Engineer: The target is an ABM domain-containing protein from Reichenbachiella.

Target sequence: MYRVIWRYRVESERIKDFLKVYDSKGDWVQLFSKSPDYVKTELFCETETNQMFITIDYWTSKEAYQEFYKKHKKEVDLIDALGDNMTSLEERVAELMT

Starting nanobody, numbered sequentially along the chain: EVQLVESGGGLVQPGGSLRLSCAASGYTGIIYRMGWYRQAPGKGREFVAAIYDSGITSYADSVKGRFTISRDNSKNTVYLQMNSLRAEDTAVYYCAARLSPLTATKYWGQGTQVTVSS

Backbone model:
Amino acid sequence: MYRVIWRYRVESERIKDFLKVYDSKGDWVQLFSKSPDYVKTELFCETETNQMFITIDYWTSKEAYQEFYKKHKKEVDLIDALGDNMTSLEERVAELMT
Amino acid sequence: EVQLVESGGGLVQPGGSLRLSCAASGYTGIIYRMGWYRQAPGKGREFVAAIYDSGITSYADSVKGRFTISRDNSKNTVYLQMNSLRAEDTAVYYCAARLSPLTATKYWGQGTQVTVSS
């Protein structure tokens, strides 16, 4: 199981828009669900502020994750571009194998 | 090893135009995303515009219709055409590069000053 952990600071007035794109029914999950190697995404809000969010993306392998991004690059770029107006911080916190 | 060098900043009157350039060196592939951020004195750094290697663009709401981002992939260079400049556009403009959709790491230039005043 390959996991990618991302962290975001979201502008206060853009949180609704962020959730529409990044939550478990959002644009990222709809795109990733085209792959049989995609498992799920979990979205968390940090308890200390309402502006810090963490996503954990679950894939069967790192290779499947990387190949998906190559295969669906146009769609990835479009969704990445949606986030540009919403976040003041983006960070790849970790990638994990189990 | 990626280095970014901005140019084209300066002093301009309200309603005027400037064109910023940012050249990337120390990277042999096509950079995934290049963009511009700005920072006014006493404020945080804010997003201005970005362009992806696919040609997809994004803009902050405050600059839509006035600023145009473009790139030359053969030179790993990004441009920002800034029209209808206002006093609130006064800031240091930073070029940023993100090498891959698989990472959030950004490389930053040293910045170029844009001043809009009468």

All structures and changes in binding here are computed, not measured.

Is binding to the target diminished in the Tyr32Phe/Arg33Ala variant?

Analyst: Yes, the prediction is that it is greatly diminished. In the binder's CDR1, Tyr32 hydrogen-bonds to the target's Asp77 and Asp80, and Arg33 forms a salt bridge with its Asp84. The swaps remove both the hydroxyl and the positive charge facing this acidic helix, and the model cannot place the binder reliably. Either loss could be responsible.

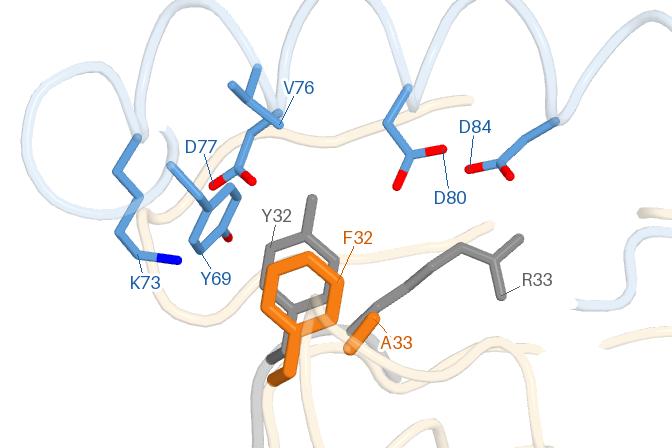
Tyr32Phe/Arg33Ala near target Asp77, Asp80 and Asp84, with old side chains gray, new ones orange and target residues blue. Throughout, dashed lines are the polar contacts of just the one model drawn; the description keeps to bonds found in a majority of the models.

Engineer: I'm tempted to drop Leu102Ile from the panel. Would that mean missing a better binder?

Analyst: No, drop it; predicted binding declines. Leu102, in CDR3, rests against the target's Tyr65, Gln66 and Tyr69, while its backbone hydrogen-bonds to target Arg92. Isoleucine keeps all of that except Gln66. It branches closer to the backbone, which may fit this patch less well.

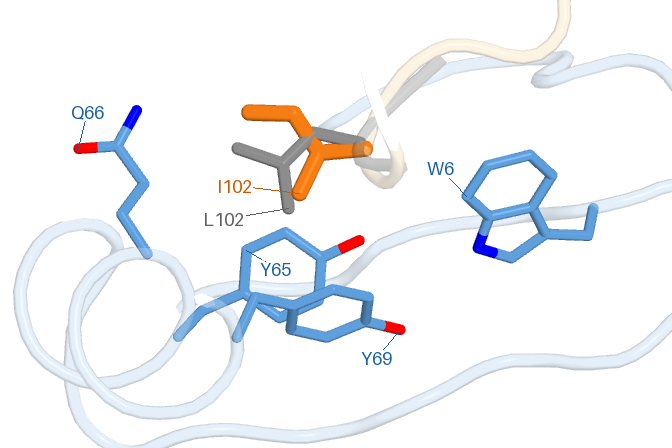
Leu102Ile beside target Tyr65, Gln66 and Tyr69.

Engineer: Relative to the starting design, would Leu102Phe be expected to raise or lower binding?

Analyst: Neither; it would likely stay about the same. Phenylalanine preserves leucine's contacts, including target Gln66, so the patch seems to accept a ring too. Elsewhere, some hydrogen bonds from binder Tyr32 and Tyr52 to the acidic helix shift or disappear. We stay with the starting design.

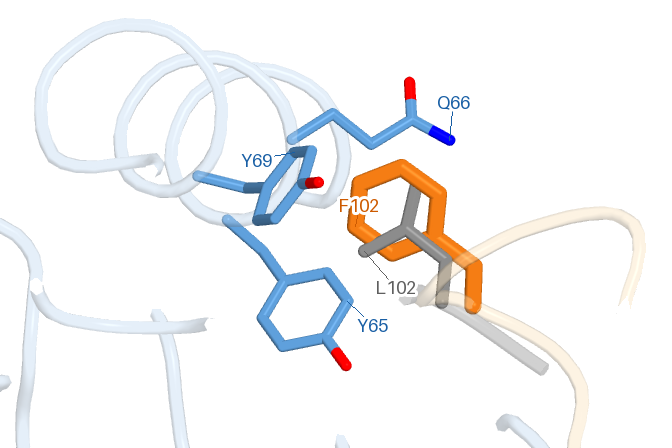
Leu102Phe beside target Tyr65, Gln66 and Tyr69.

Engineer: If the Ile56Val variant were made, would it lose grip on the target?

Analyst: No, its grip is predicted to tighten. Ile56, in CDR2, lies against the target's Asp77 and Leu78, and valine keeps those while adding Lys74. The shorter nonpolar side chain may let the loop settle closer to the helix. Binder Arg98 also gains a salt bridge to target Glu90, though the hydrogen bonding around target Asp80 thins. This becomes the best design so far.

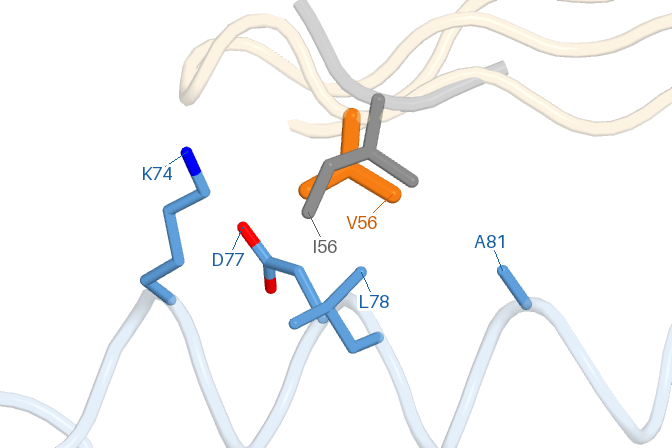
Ile56Val beside target Lys74, Asp77 and Leu78.

Engineer: With Val56 carried forward, is Ile31Pro/Leu102Phe tolerated without loss of affinity?

Analyst: Yes, with predicted affinity about unchanged. Position 31, in CDR1, has no lasting contact with the target as either isoleucine or proline, and Phe102 meets the same target residues as leucine. The hydrogen bond to target Asp80 passes from binder Tyr52 to Tyr32. Neither swap is kept.

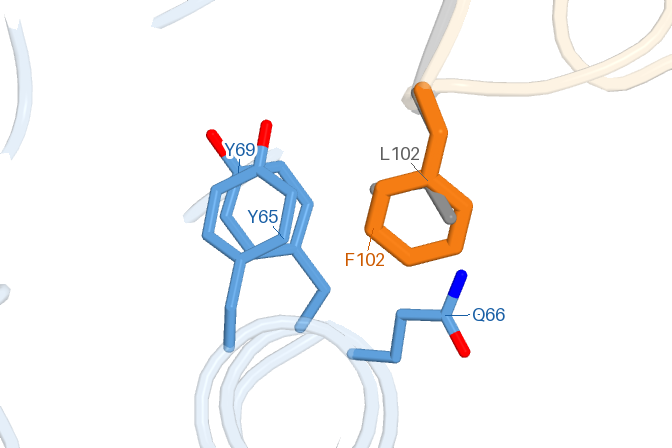
Leu102Phe, from the Ile31Pro/Leu102Phe design, with target Tyr65, Gln66 and Tyr69.

Engineer: Is binding diminished by Leu102Phe alone on the Val56 design?

Analyst: No, it is essentially undiminished in the model. The ring again covers the target's Tyr65, Gln66 and Tyr69, and the backbone bond to Arg92 holds. The binder's framework residue Phe47 loses touch with target Asn85. The extra bulk brings no evident benefit, so leucine stays for this comparison's baseline design.

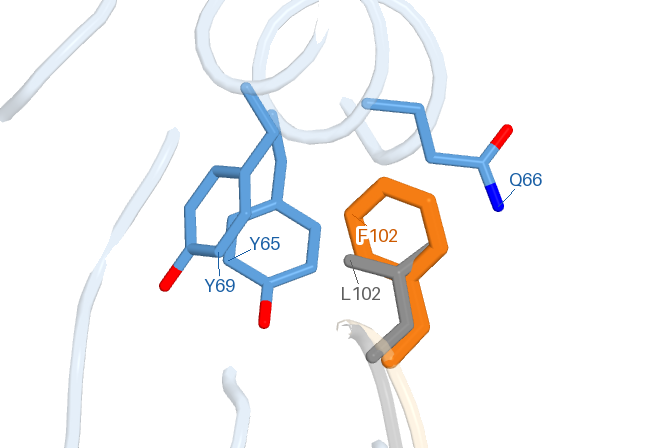
Leu102Phe on the Val56 design, facing target Tyr65, Gln66 and Tyr69.

Engineer: Would leaving out Ser58Ile/Tyr59Ser mean missing a better binder?

Analyst: No, leave it out; predicted binding falls steeply. In CDR2, Ser58 hydrogen-bonds to the target's Asp84, and the backbone of Tyr59 bonds to its Asn85. With both swapped, no dependable binding arrangement emerges. Isoleucine puts a larger, nonpolar group beside a carboxylate, while serine removes a ring that may steady the binder, and this design cannot separate those effects.

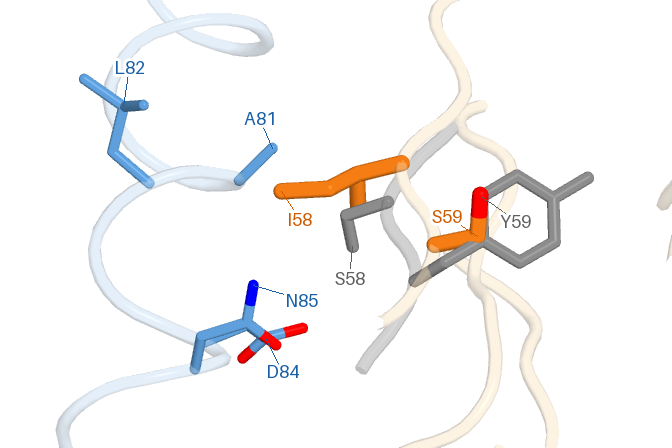
Ser58Ile/Tyr59Ser near target Ala81, Asp84 and Asn85.

Engineer: Against the best design so far, would Leu102Gly be expected to raise or lower binding?

Analyst: Lower it, most likely, and by a lot. Glycine gives up the packing against the target's Tyr65, Gln66 and Tyr69 and only grazes Arg92, without the backbone hydrogen bond. Binder Tyr59 also loses its bond to target Asn85. I infer that a large hydrophobic side chain here anchors CDR3 and holds its backbone in position.

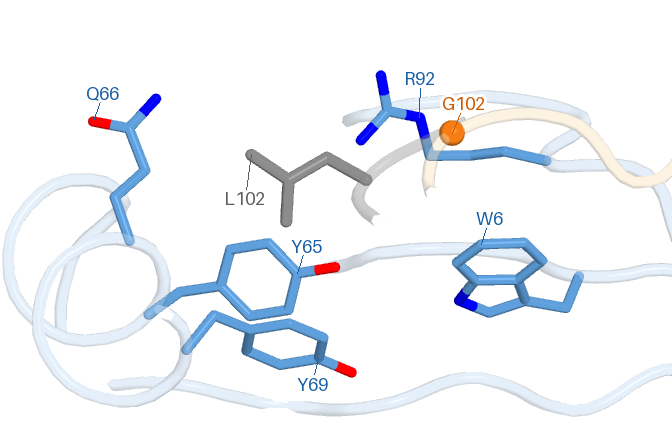
Leu102Gly with target Tyr65, Gln66, Tyr69 and Arg92.

Engineer: Would a Tyr52Leu/Ser54Arg variant lose its grip?

Analyst: Yes, the predicted grip loosens drastically. Tyr52, in CDR2, lies across the target's Asp77, Asp80 and Ala81, hydrogen-bonding to Asp80 and the Ala81 backbone, while binder Ser54 bonds to Asp77. The variant has no trustworthy modelled complex. Leucine cannot make tyrosine's hydrogen bonds, and arginine, although attractive to aspartate, may be too long or too near the target's Lys73 and Lys74.

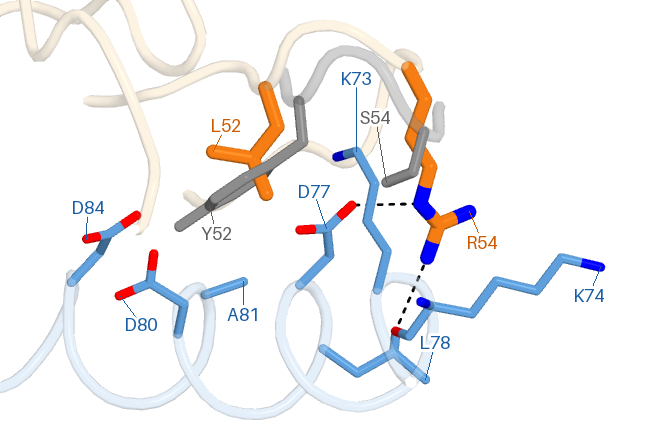
Tyr52Leu/Ser54Arg near target Lys73, Lys74, Asp77, Asp80 and Ala81.

Engineer: Is Tyr32Phe/Tyr52Gln tolerated without loss of affinity?

Analyst: No, computed affinity drops sharply. Binder Tyr32 touches and hydrogen-bonds to target Asp77, next to the stretch that Tyr52 covers. Phenylalanine keeps a ring without a hydroxyl, and glutamine offers hydrogen bonding without a ring. The model finds no convincing placement, which suggests that at least one of these positions benefits from what tyrosine combines.

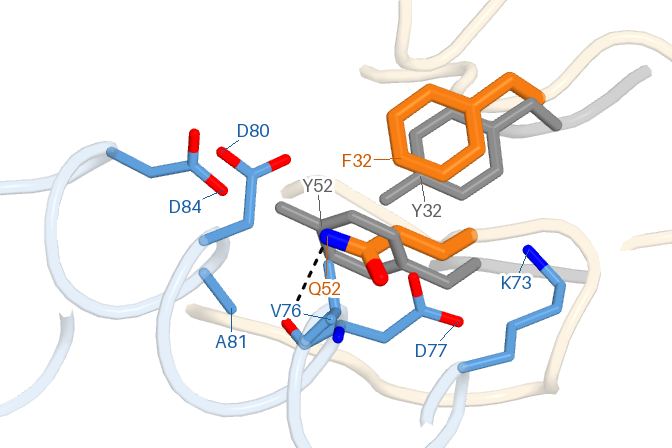
Tyr32Phe/Tyr52Gln near target Asp77, Asp80 and Ala81.

Engineer: Is binding diminished in the Tyr32Thr/Ser54Asp variant?

Analyst: Yes, it is predicted to be diminished. Binder Thr32 loses tyrosine's hold on target Asp77 and merely brushes Tyr69 and Lys73. Binder Asp54 gains packing and a backbone hydrogen bond with target Lys74, but replaces serine's bond to Asp77 with a nearby like charge. Short reach at one position and repulsion at the other could both contribute.

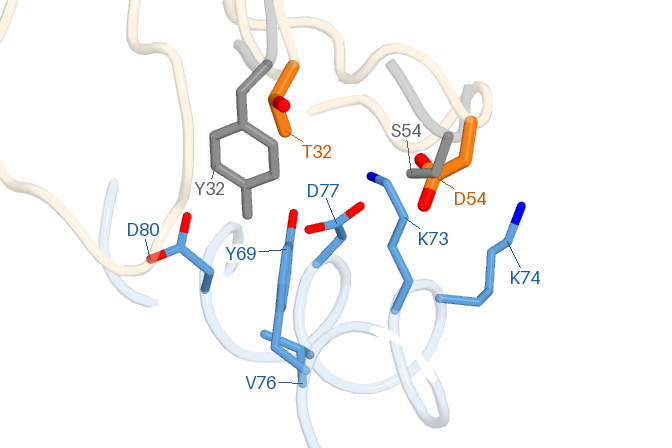
Tyr32Thr/Ser54Asp with target Tyr69, Lys73, Lys74 and Asp77.

Engineer: I'm tempted to drop Gly29Glu/Leu102Phe. Would I miss a better binder?

Analyst: Yes, keep it; it is predicted to bind better. Phe102 makes its usual contacts with the target's Tyr65, Gln66, Tyr69 and Arg92. Since Leu102Phe alone was neutral on this same design, the gain points to Gly29Glu, by itself or in combination. Yet position 29, in CDR1, has no steady target contact before or after, so the contacts don't explain it. Both swaps join Val56 in the best design so far.

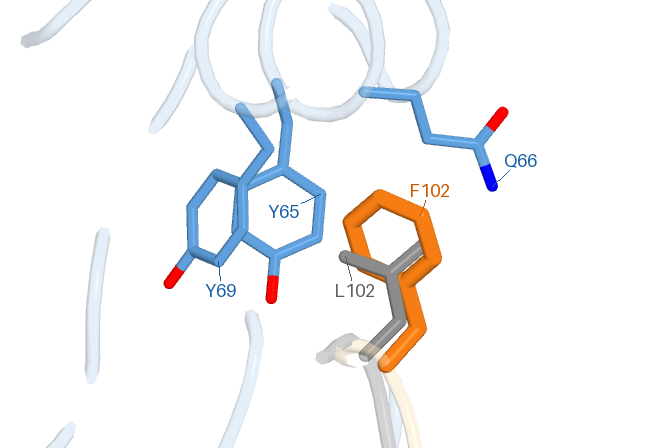
Leu102Phe, from the Gly29Glu/Leu102Phe design, with target Tyr65, Gln66 and Tyr69.

Engineer: Relative to that design, would Ser54Thr/Lys106Leu be expected to raise or lower binding?

Analyst: Raise it, most likely. Binder Ser54 touches target Lys73 and hydrogen-bonds to Asp77. Threonine retains both, adds packing against Lys74 and Asp77, and gains a backbone hydrogen bond to Asp77. Binder Tyr32 and Tyr52 also regain bonds to target Asp80 and Asp84, respectively. Position 106, in CDR3, makes no lasting contact either way. Keeping the hydroxyl while adding a methyl is a plausible explanation, but neither swap is isolated. Both are carried forward.

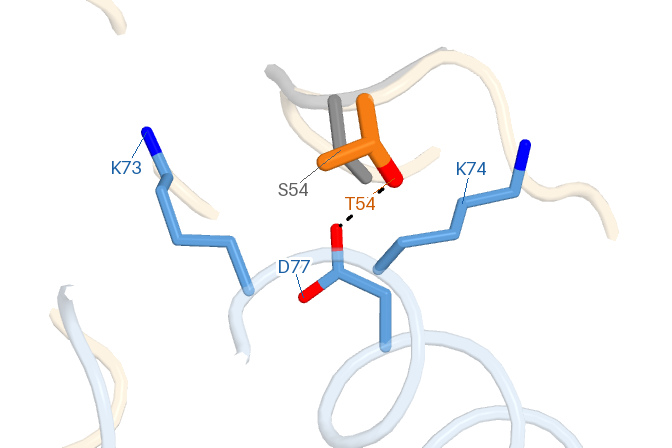
Ser54Thr, from the Ser54Thr/Lys106Leu design, with target Lys73, Lys74 and Asp77.

Engineer: If Thr54His/Ser58Phe were made from there, would it lose grip?

Analyst: Yes, its grip is expected to loosen severely. Binder Thr54 hydrogen-bonds to target Asp77, and binder Ser58 sits against Ala81 and bonds to Asp84. With rings replacing both small hydroxyl side chains, the model no longer settles on a credible complex. Crowding against the helix and lost hydrogen bonds are plausible causes, at either position.

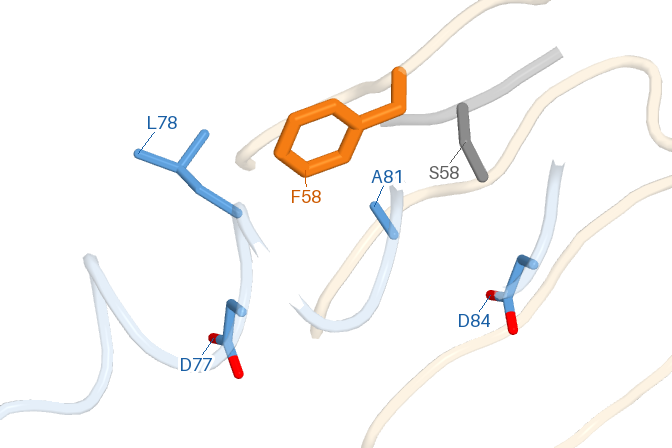
Ser58Phe, from the Thr54His/Ser58Phe design, near target Ala81 and Asp84.

Engineer: Is Tyr32Phe/Tyr52Phe tolerated without loss of affinity?

Analyst: No, the predicted loss is large. Binder Phe52 still lies across the target's Asp77, Asp80 and Ala81, but tyrosine's hydrogen bonds to Asp84 and the helix backbone vanish. Binder Phe32 only skims Asp77 and Asp80, to which tyrosine was bonded. As only the hydroxyls are removed, they appear important as a pair, though their separate shares are unknown.

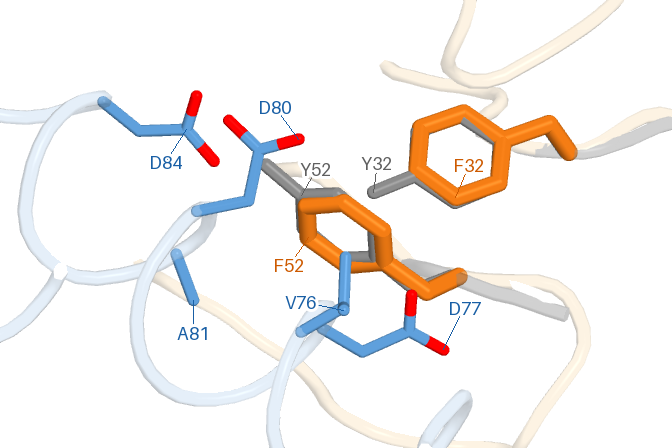
Tyr32Phe/Tyr52Phe with target Asp77, Asp80, Ala81 and Asp84.

Engineer: Is binding diminished with Tyr52Gly?

Analyst: Yes, plainly diminished in the prediction. Glycine loses the ring's packing and hydrogen bonds, leaving faint contact with target Asp77, and binder Asp53 loses its salt bridge to target Lys73. Neighbors rearrange: binder Arg33 pairs with Asp77, while binder Tyr32 gives up its bond there and leans on the target's Val76 and Asp80. That may partly compensate for the missing side chain.

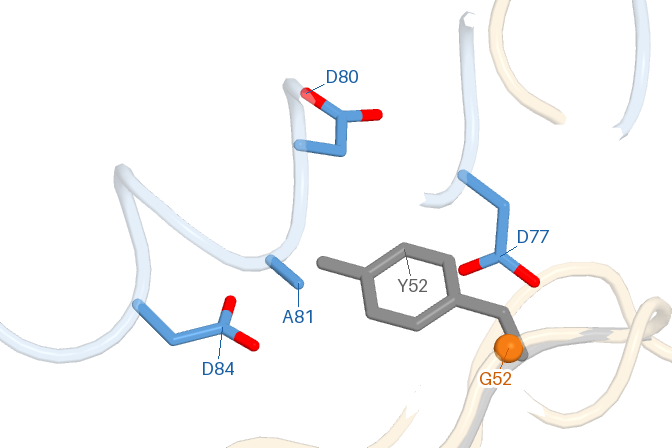
Tyr52Gly with target Asp77, Asp80, Ala81 and Asp84.

Engineer: If I dropped Val56Asn, would I miss a better binder?

Analyst: No, drop it; modelled binding declines heavily. Valine nestles against the target's Lys74, Asp77 and Leu78, whereas asparagine retains only Leu78. Binder Thr54 also loses its backbone bond to Asp77. Despite the nearby charges, this spot seems to favor compact nonpolar packing: valine outperforms the longer isoleucine, and the polar amide finds no hydrogen-bond partner on the target.

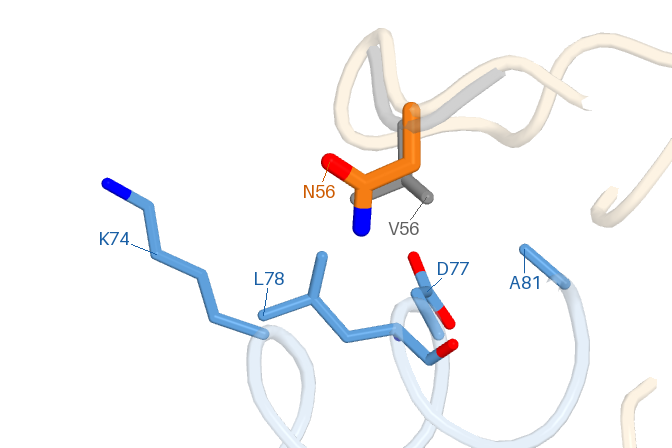
Val56Asn beside target Lys74, Asp77 and Leu78.

Engineer: Would Arg98Asn be expected to raise or lower binding relative to the best design so far?

Analyst: Lower it, most likely. Arg98, in CDR3, forms salt bridges with the target's Asp80 on the helix and Glu90 on a strand. Asparagine keeps no stable contact, presumably because it lacks both the reach and the positive charge to link those acids. The backbone bond from binder Thr54 to target Asp77 also disappears.

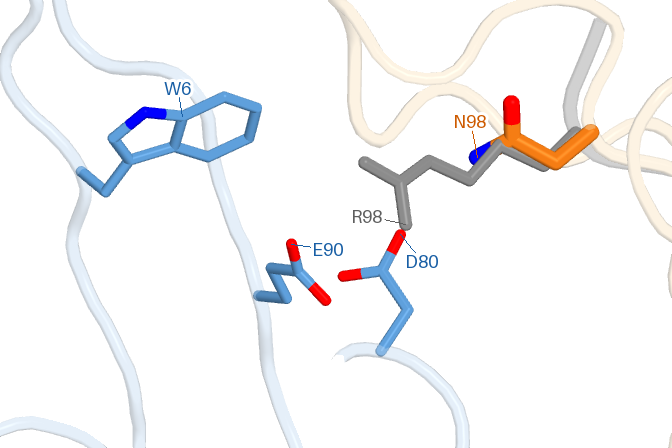
Arg98Asn with target Trp6, Asp80 and Glu90.

Engineer: Would a Tyr52His/Ser58Gly variant lose grip on the target?

Analyst: Yes, the computed grip is far looser. Binder His52 touches the target's Asp77 and Ala81 and hydrogen-bonds to Asp80, but lacks tyrosine's bonds to Asp84 and the helix backbone. Binder Gly58 loses serine's bond to Asp84 as well, and binder Thr54 and Val56 slip away from target Lys74. New salt bridges from binder Arg33 to target Asp80 and Glu90 evidently don't make up for a weakened hold by CDR2.

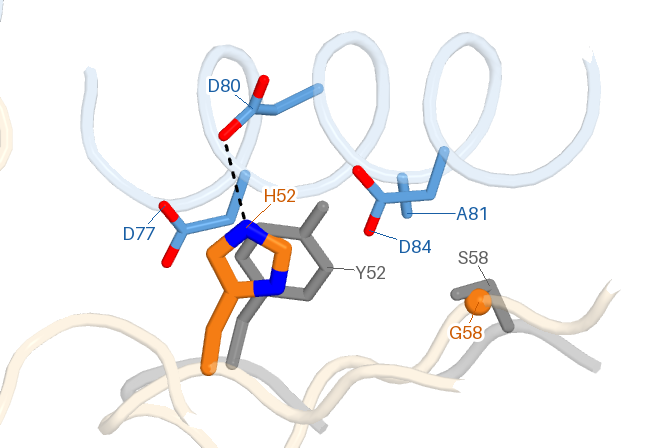
Tyr52His/Ser58Gly with target Asp77, Asp80, Ala81 and Asp84.

Engineer: Which design is best overall?

Analyst: The one carrying Gly29Glu/Ser54Thr/Ile56Val/Leu102Phe/Lys106Leu. It is predicted to bind far better than the starting nanobody, and its interface is modelled with confidence.

Its sequence: EVQLVESGGGLVQPGGSLRLSCAASGYTEIIYRMGWYRQAPGKGREFVAAIYDTGVTSYADSVKGRFTISRDNSKNTVYLQMNSLRAEDTAVYYCAARLSPFTATLYWGQGTQVTVSS

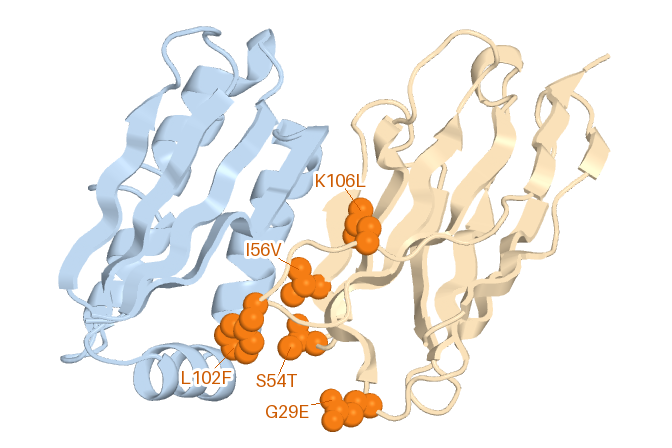
The final complex, with the target pale blue, the binder pale orange and side chains that differ from the start as orange spheres.

Engineer: What does this target want from a binder?

Analyst: The predictions favor hydrogen-bond donors and positive charges placed along the target's acidic helix, at Asp77, Asp80 and Asp84. On the binder, that means tyrosines at 32 and 52, Arg33 facing target Asp84, and Arg98 linking target Asp80 and Glu90. They also favor small side chains where CDR2 meets the helix: threonine or serine at 54, serine at 58 and nonpolar valine at 56. The support for 32, 33, 54 and 58 comes from combined swaps, so it is less direct.

Binder position 102 does best with leucine or phenylalanine against the target's Tyr65, Gln66 and Tyr69, with its backbone bonded to Arg92. Glu29 and Leu106 accompany predicted gains that no direct contact of theirs explains.

The predictions argue against stripping the hydroxyls from both tyrosines, removing the ring at 52 or replacing Arg98 with a short, neutral residue. They also disfavor a polar amide at 56, isoleucine or glycine at 102 and, more tentatively, bulk at 54 or 58 and added negative charge beside the target's Asp77.